# Designing a minibinder against a group II intron maturase domain

The target was a group II intron maturase-specific domain-containing protein from Bacillales, and the sequence used may cover just one domain of it. Its binding site was a largely helical surface, with hydrophobic side chains set among many lysines and arginines.

Target sequence: MRSIRGKIKEVTAPRNRLYWSMGKMVAELNPMIRGWRNYYRLDPFSGNILRKIDVYVRVRLMLFWNKKHRKRNKHGKMRVIARIAKWSGLQRVAIG

The starting binder, 73 residues long, met this surface with its first and third helices.

Starting design: SFKDDVMDVIEFLKEVAIEFIDDKKDKKQIEAAKEKVEKFAANGDSDEDEIYDKLEDVLQAIAKIMDRQGEED

Predicted starting complex, target first:
């Protein structure tokens, strides 16, 4: 089985996707995340697994944002990163 | 504010180091890097662009570590 992290990386890391909005990126990830959330819902250890997925998604979205916006307007970039850091739940609406 | 946003990100990095990095050596690496950024950011003279760059370096290191952990299968 391909790793969950590997699948998230395949969606978020390619440079030819840097033209996507954050909203588009999140919209592409959400069906995958929803599928994993539903699959693990009945597992007594699912909380830890789902938190691991959530953390990795947030790290990847932060990296995507950093690459997309080439160090211009660091205040704006920091605000978006901080907002991603504070997200709860796996299916948060992307920052436009 | 920029400082508040930095602190939110630092709190996230702390959570990652404690809960989601399995290897002790990797945990120490990220905790040390996080503390270094936190200390640097607390200095009132520190350049905001440099703070951002240091946080980005920590995020890249975290992603690399997590990628290694995710490949056990």
């Amino acid at each position: 089985m391909r790793s969950i992290r590997g699948k998230i990386k395949e969606v978020t890391a390619p440079r030819n996707r840097l033209y996507w909005s954050m909203g588009k990126m999140v919209a592409e990830l959400n069906p995958m995340i929803r599928g994993w959330r539903n699959y693990y819902r009945l597992d007594p250890f699912s909380g830890n697994i789902l938190r691991k997925i959530d953390v990795y998604v947030r790290v990847r979205l932060m990296l995507f944002w950093n690459k997309k916006h080439r160090k211009r307007n660091k205040h704006g970039k920091m605000r978006v990163i901080a907002r991603i850091a504070k997200w709860s739940g796996l299916q948060r609406v992307a920052i436009g | 504010s920029f400082k508040d946003d930095v602190m939110d990100v630092i709190e996230f990095l702390k959570e990652v180091a404690i809960e989601f990095i399995d290897d002790k050596k990797d945990k120490k690496q990220i905790e040390a890097a996080k503390e270094k950024v936190e200390k640097f950011a607390a200095n009132g003279d520190s350049d905001e662009d440099e703070i951002y760059d240091k946080l980005e370096d920590v995020l890249q290191a975290i992603a690399k570590i997590m990628d290694r952990q995710g490949e056990e299968d």

All structures and binding outcomes described here were computed, not measured. Each variant was made from the best design so far and compared with it, and changes such as F20D always refer to the binder.

## The helix ends near the target's Tyr56

The first variant combined F20D and M66W. The binder's Phe20 had rested against the target's Arg51, Lys52 and Val55, and its Met66 against the target's Tyr56. Predicted binding was greatly reduced, and no reliable pose emerged. Aspartate might have suited the nearby positive charges, but it could not replace a ring's nonpolar surface, and tryptophan may have been too bulky. Either change could have been responsible.

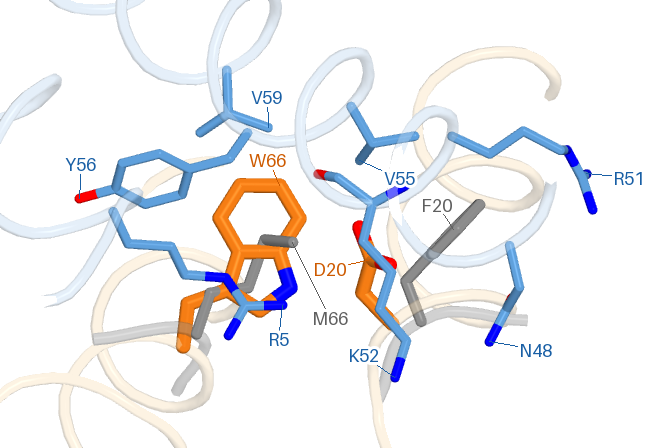
F20D and M66W laid onto the earlier pose near the target's Arg51, Lys52, Val55 and Tyr56, with old side chains gray, new ones orange and target residues blue. The close-ups each come from a single predicted structure, whose polar contacts are dashed; the discussion ignores those that don't recur across predictions.

M66E and D67S altered neighbours on helix 3. Besides Met66's contact with the target's Tyr56, the binder's Asp67 had hydrogen-bonded to that tyrosine and formed salt bridges with the target's Lys9 and Arg60. The pair sharply reduced predicted binding and left the placement uncertain. Plausibly, glutamate was a poor substitute for nonpolar methionine, while serine lacked the charge needed for the salt bridges.

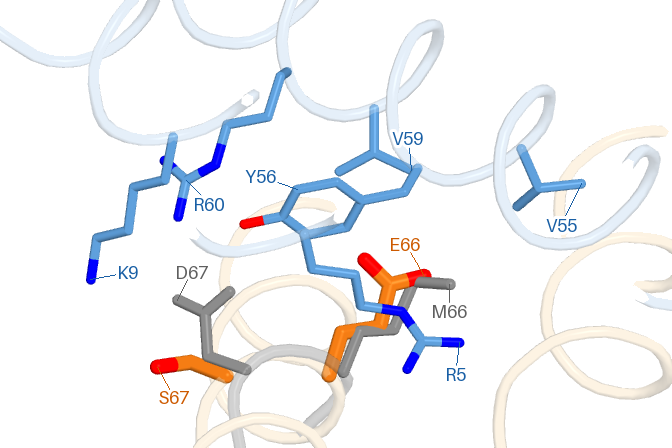
M66E and D67S laid onto the earlier pose beside the target's Lys9, Tyr56 and Arg60.

Next came E56Q and A63W. The binder's Glu56 had lain against the target's Asn66, while its Ala63 only grazed the target's Val59, Arg60 and Leu63. Predicted binding was much reduced, with no dependable model of the complex. Alanine's light contact need not have meant room for tryptophan, although the lost negative charge could also have mattered.

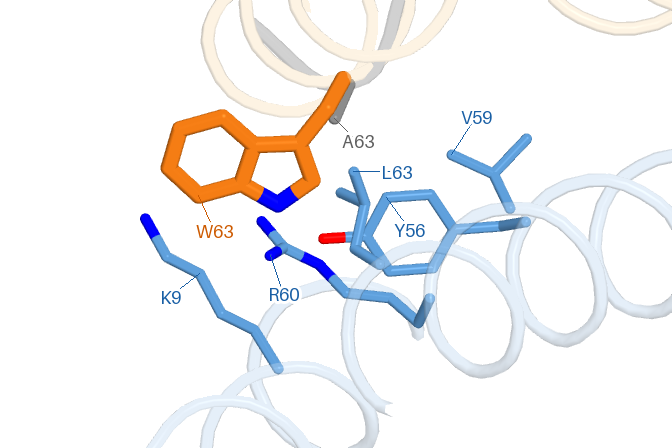
A63W laid onto the earlier pose near the target's Val59, Arg60 and Leu63.

Another variant carried D53E and G70W. The binder's Asp53 had formed a salt bridge with the target's Lys74, and its Gly70 had just brushed the target's Arg5. Predicted binding was essentially unchanged, so the starting design was kept. Glu53 found no steady partner, whereas Trp70 lay against the target's Arg5, Lys52 and Tyr56, and the binder's Val16 gained contact with the target's Val55. The end of helix 3 evidently had room for a large ring, but gains and losses may have cancelled.

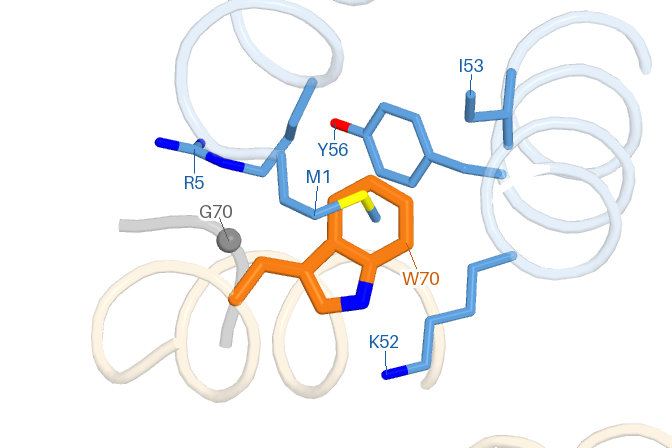
G70W beside the target's Arg5, Lys52 and Tyr56.

## The Met78 patch and the flanks of the site

Y52F was paired with A63G. The binder's Tyr52 had hydrogen-bonded to the target's Asn66 and packed against it, Lys74, Lys77, Met78 and Ile81; Ala63 had made only glancing contacts. This left predicted binding about the same. Phe52 kept the packing except with Asn66, which now hydrogen-bonded to the binder's Glu56, and Gly63 just reached the target's Leu63. The tyrosine hydroxyl appeared dispensable, perhaps because another residue took over its partner.

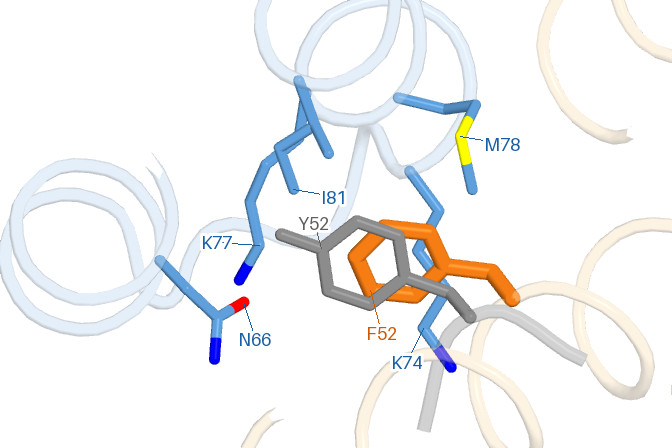
Y52F among the target's Asn66, Lys74, Lys77, Met78 and Ile81.

F20D and D53E were then tried together, replacing the ring beside the target's Arg51, Lys52 and Val55 and the aspartate paired with its Lys74. Predicted binding was greatly reduced, and the binder had no convincing placement. Because D53E had been tolerated alongside G70W, suspicion fell on F20D. Covering valine and the hydrocarbon stems of basic side chains probably mattered more here than matching their charge.

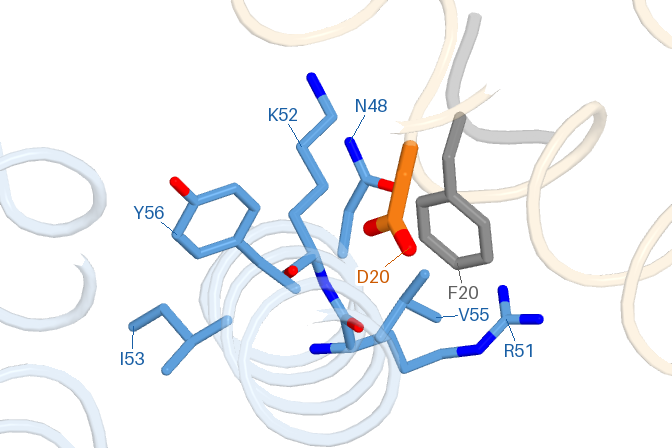
F20D laid onto the earlier pose near the target's Arg51, Lys52 and Val55.

F2I and E15S both lay on helix 1. The binder's Phe2 had packed against the target's His75 and Met78, while its Glu15 scarcely reached the target's Arg51 and Arg58. The result was a large reduction in predicted binding, without a trustworthy pose. Isoleucine may have covered Met78 less well than a flat ring, and serine, which favors helices less than glutamate, may have loosened helix 1.

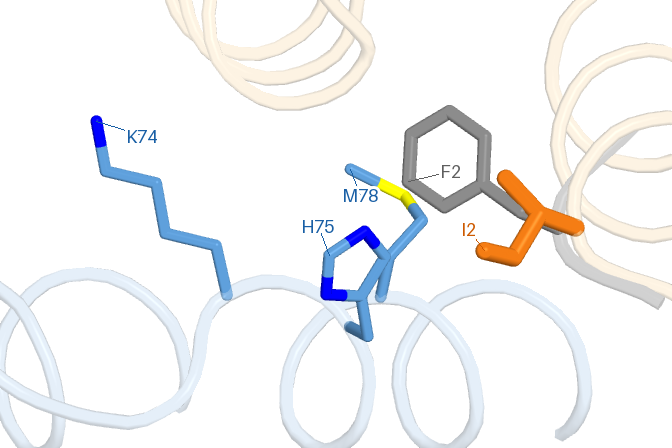
F2I beside the target's Lys74, His75 and Met78.

Q60E and G70A changed two lightly engaged binder residues: Gln60 had skimmed the target's Leu63, and Gly70 its Arg5. Predicted binding was improved, and this variant became the best design so far. Glu60 packed against Leu63 and formed a salt bridge with the target's Lys67, while Ala70 settled against Arg5. The binder's Val16 also reached the target's Val55, and its Tyr52 traded its original hydrogen bond for backbone-mediated ones with the target's Asn66 and Met78. Some packing by the binder's Asp49 and Glu56 was lost. The added charge pair and alanine's preference for helices were both plausible contributors.

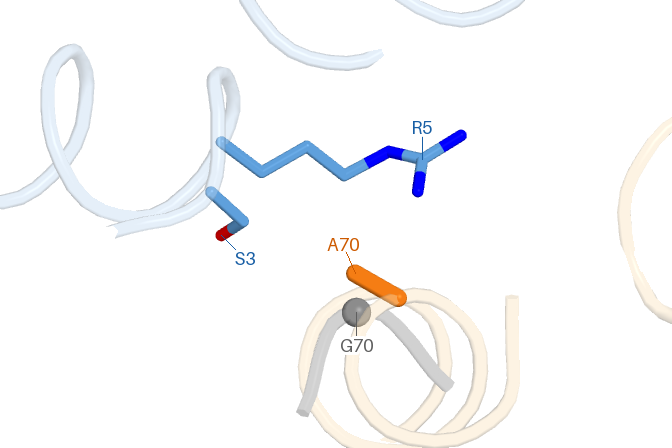
G70A near the target's Ser3 and Arg5.

## The hydrophobic centre

With Glu60 and Ala70 carried forward, D5T and L59Y were introduced. The binder's Asp5 had touched the target's Met78, Arg79 and Ala82, forming a salt bridge with the arginine. Its Leu59 had nestled against the target's Val59, Met62 and Leu63. Predicted binding was strongly reduced. Of those partners, Thr5 retained only Ala82 and Tyr59 only Met62. The likely costs were a lost charge pair and a large, polar-tipped ring fitting poorly where leucine had sat.

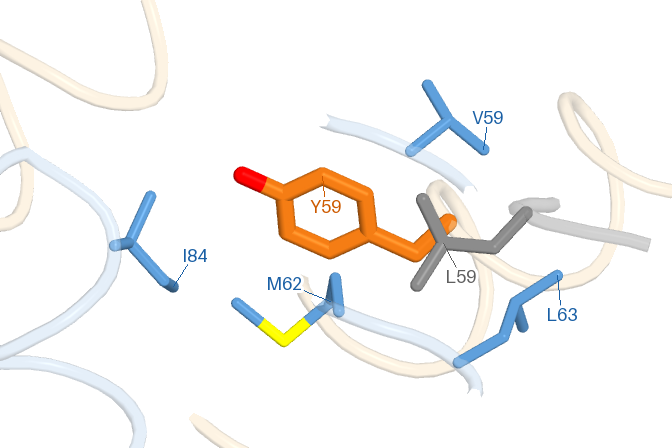
L59Y near the target's Val59, Met62 and Leu63.

The following variant contained F12Q and L55A. The binder's Phe12 had spanned the target's Val55, Arg58, Val59, Met62 and Ala85, and its Leu55 had packed against the target's Met78 and Ile81. Together the changes greatly reduced predicted binding. Gln12 touched only the target's Ala85 and Lys86, and Ala55 hardly reached Met78. Both changes removed nonpolar surface from the centre, and new contacts elsewhere apparently could not compensate.

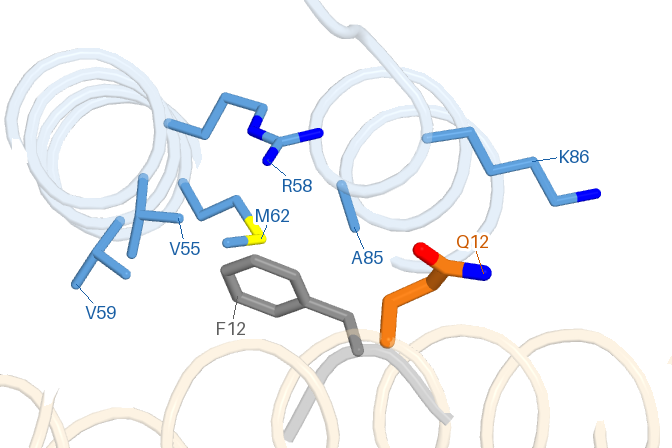
F12Q among the target's Val55, Arg58, Val59, Met62, Ala85 and Lys86.

D8V and E15R each replaced an acid on helix 1. The binder's Asp8 had packed against the target's Lys86 and formed a salt bridge with it, whereas Glu15 had no steady partner. Predicted binding was practically unchanged, and neither change was adopted. Val8 packed against the target's Ala82 and Lys86, Arg15 made no lasting contact, and the binder's Glu19 and Asp49 lost their salt bridges. These peripheral charge pairs seemed expendable, or were offset by valine's packing.

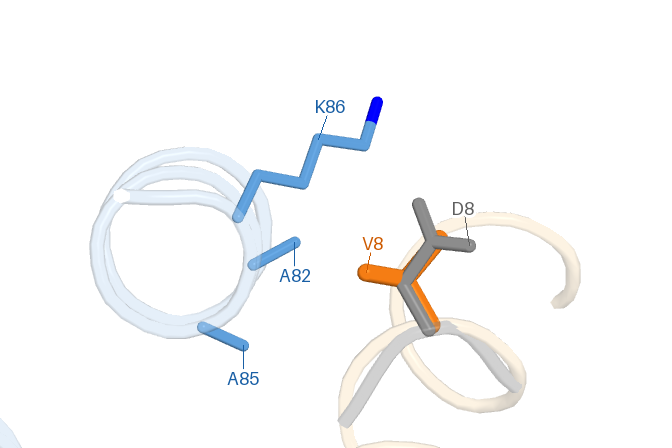
D8V beside the target's Ala82, Ala85 and Lys86.

V9I and L55F enlarged two hydrophobic binder residues. Val9 had contacted the target's Ile81 and Ala82, and Leu55 its Met78 and Ile81. Predicted binding was reduced, though less severely than in the earlier losses. Ile9 added a contact with Met78, but Phe55 lost Ile81, and the binder's Asp49 lost its salt bridge to the target's Lys74. The larger side chains may have crowded each other around Met78.

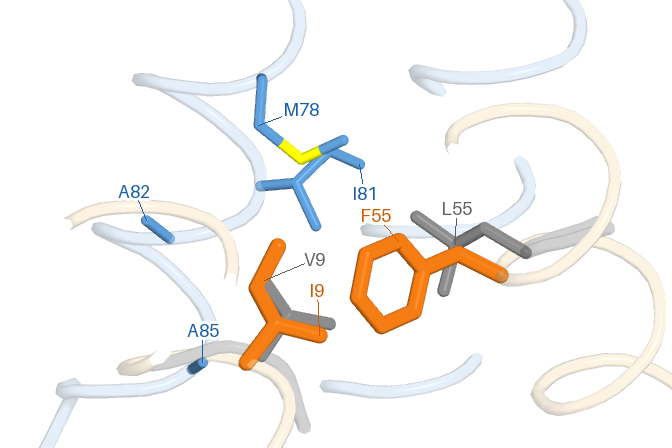
V9I and L55F around the target's Met78, Ile81 and Ala82.

## The polar rim and the rings of helix 1

Y52S and D67E lay far apart on helix 3. The binder's Tyr52 had packed against the target's Lys77 and Met78, with backbone-mediated hydrogen bonds to Asn66 and Met78. Its Asp67 had engaged the target's Lys9, Tyr56 and Arg60. Predicted binding was improved, making this the best design so far. Ser52 kept the backbone bond to Asn66 and added hydrogen bonds to Asn66 and Lys77. Glu67 preserved both salt bridges and the contacts with Tyr56, and now also packed against Lys9. Although the binder's Leu55 and Ile62 each lost a contact, a small polar residue and a longer acid appeared to suit these edges; their separate contributions remained unknown.

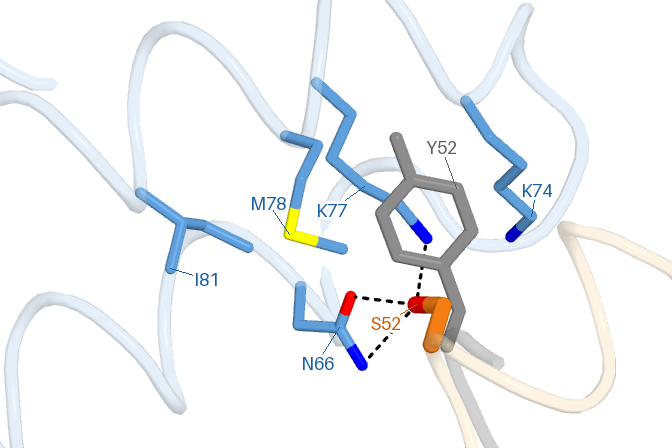
Y52S near the target's Asn66, Lys77 and Met78.

E56D and E60R were made on this new background. The binder's Glu56 had hydrogen-bonded to the target's Asn66, packed against Lys67 and paired with Arg70; its Glu60 had contacted the target's Leu63 and Lys67. Predicted binding was nearly unchanged, and the previous design stayed. Asp56 held on to Asn66 and Arg60 of the binder still packed against Leu63, but both salt bridges disappeared, as did the backbone bond from the binder's Ser52. This cast doubt on the Lys67 salt bridge as the source of the earlier gain.

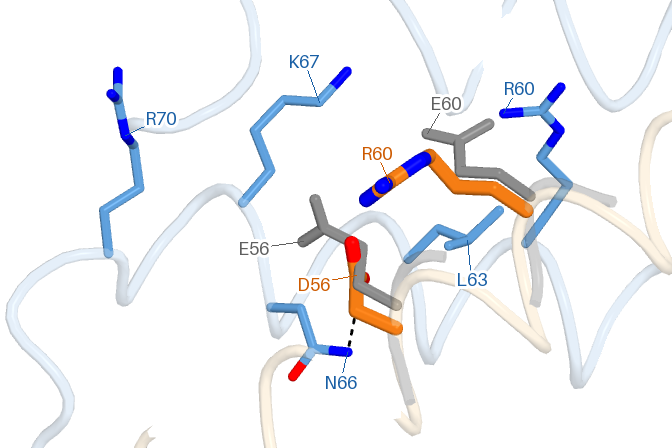
E56D and E60R beside the target's Leu63, Asn66, Lys67 and Arg70.

F2E and F20M replaced the rings at opposite ends of helix 1. The binder's Phe2 had rested on the target's Met78, and its Phe20 on the target's Arg51, Lys52 and Val55. Predicted binding was sharply reduced, and no credible pose was found. Glutamate probably suited Met78 poorly, and flexible methionine may have been an inadequate stand-in for a ring, but the two effects could not be separated.

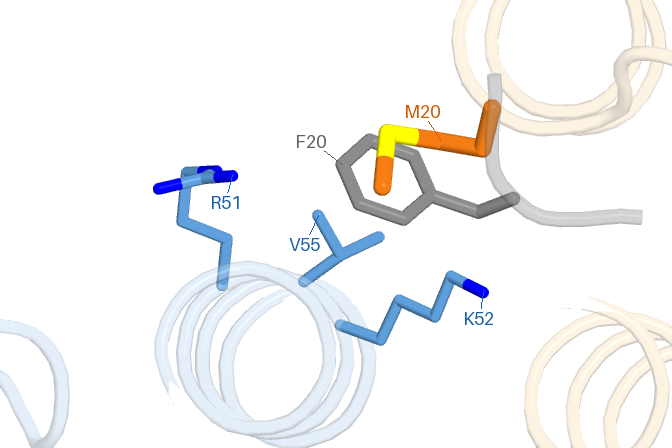
F20M near the target's Arg51, Lys52 and Val55.

D49Q and E60Y removed two acids from helix 3. The binder's Asp49 had no steady contact by this stage, while its Glu60 packed against the target's Leu63 and paired with Lys67. Predicted binding was much reduced. Gln49 reached the target's Lys74 and Tyr60 kept Leu63, but the pose shifted, and the binder's Asp8 and Val9 lost their packing. Since arginine had been tolerated at position 60, the missing salt bridge was an unlikely explanation by itself. The local contacts did not account for the shift.

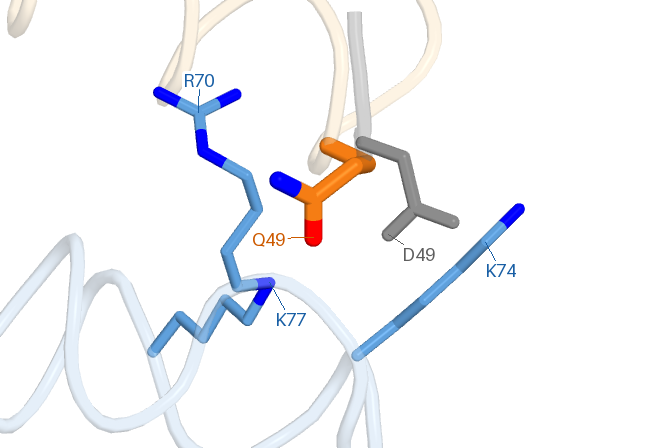
D49Q near the target's Arg70, Lys74 and Lys77.

F12L was combined with E67K. The binder's Phe12 had covered the target's Arg58, Val59, Met62 and Ala85, and its Glu67 had engaged the target's Lys9, Tyr56 and Arg60. Predicted binding was greatly reduced, with no reliable placement. Lysine would be expected to repel Lys9 and Arg60, and leucine may have left the central patch underfilled.

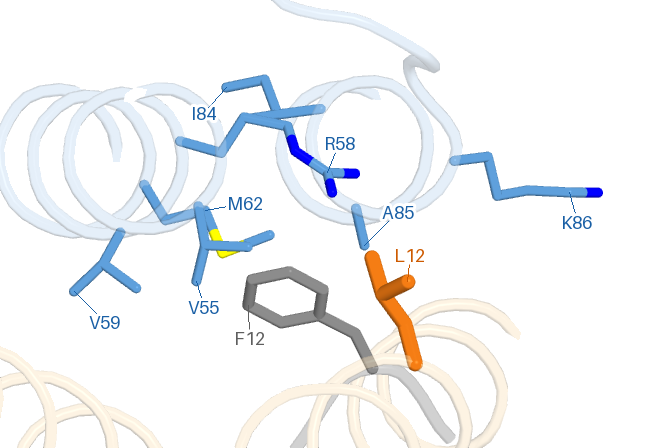
F12L laid onto the earlier pose among the target's Arg58, Val59, Met62 and Ala85.

## The interface as a whole

The best design overall carried Y52S, Q60E, D67E and G70A. Its predicted binding was greatly improved over the start, and its interface was modelled with confidence.

Final design: SFKDDVMDVIEFLKEVAIEFIDDKKDKKQIEAAKEKVEKFAANGDSDEDEISDKLEDVLEAIAKIMERQAEED

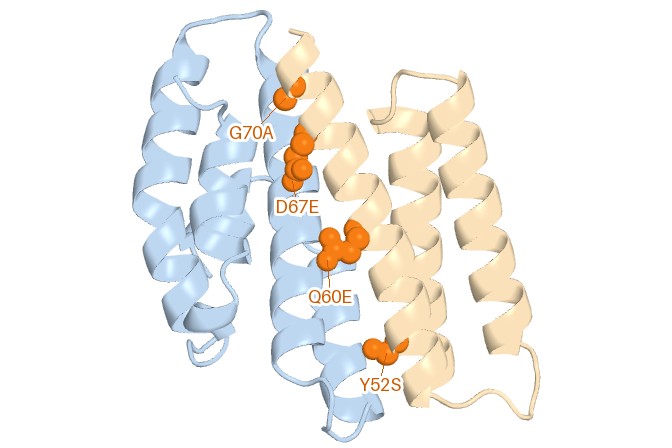
The final complex, with the target pale blue, the binder pale orange and side chains that differ from the start shown as orange spheres.

Because changes came in pairs, the preferences of individual positions remained inferences. The predictions favored a closely fitted hydrophobic centre. On the binder, this meant phenylalanines at 2, 12 and 20, facing the target's Met78, Met62 and Val55 respectively, supported by Val9, Leu55, Leu59 and Met66 at their existing sizes.

Around that centre, they favored an acid at binder position 67, facing the target's Lys9 and Arg60, and retention of Asp5 beside the target's Arg79. The best design also placed a small hydrogen-bonding residue at 52, glutamate at 60 and alanine at 70. Binder positions 8, 15, 53 and 56 tolerated some substitution, so not every salt bridge appeared essential.

The changes to avoid, by these predictions, were replacing the helix 1 rings, adding charge or bulk to the centre, placing large aromatics at binder positions 60 or 63, and removing or reversing the charge at 67.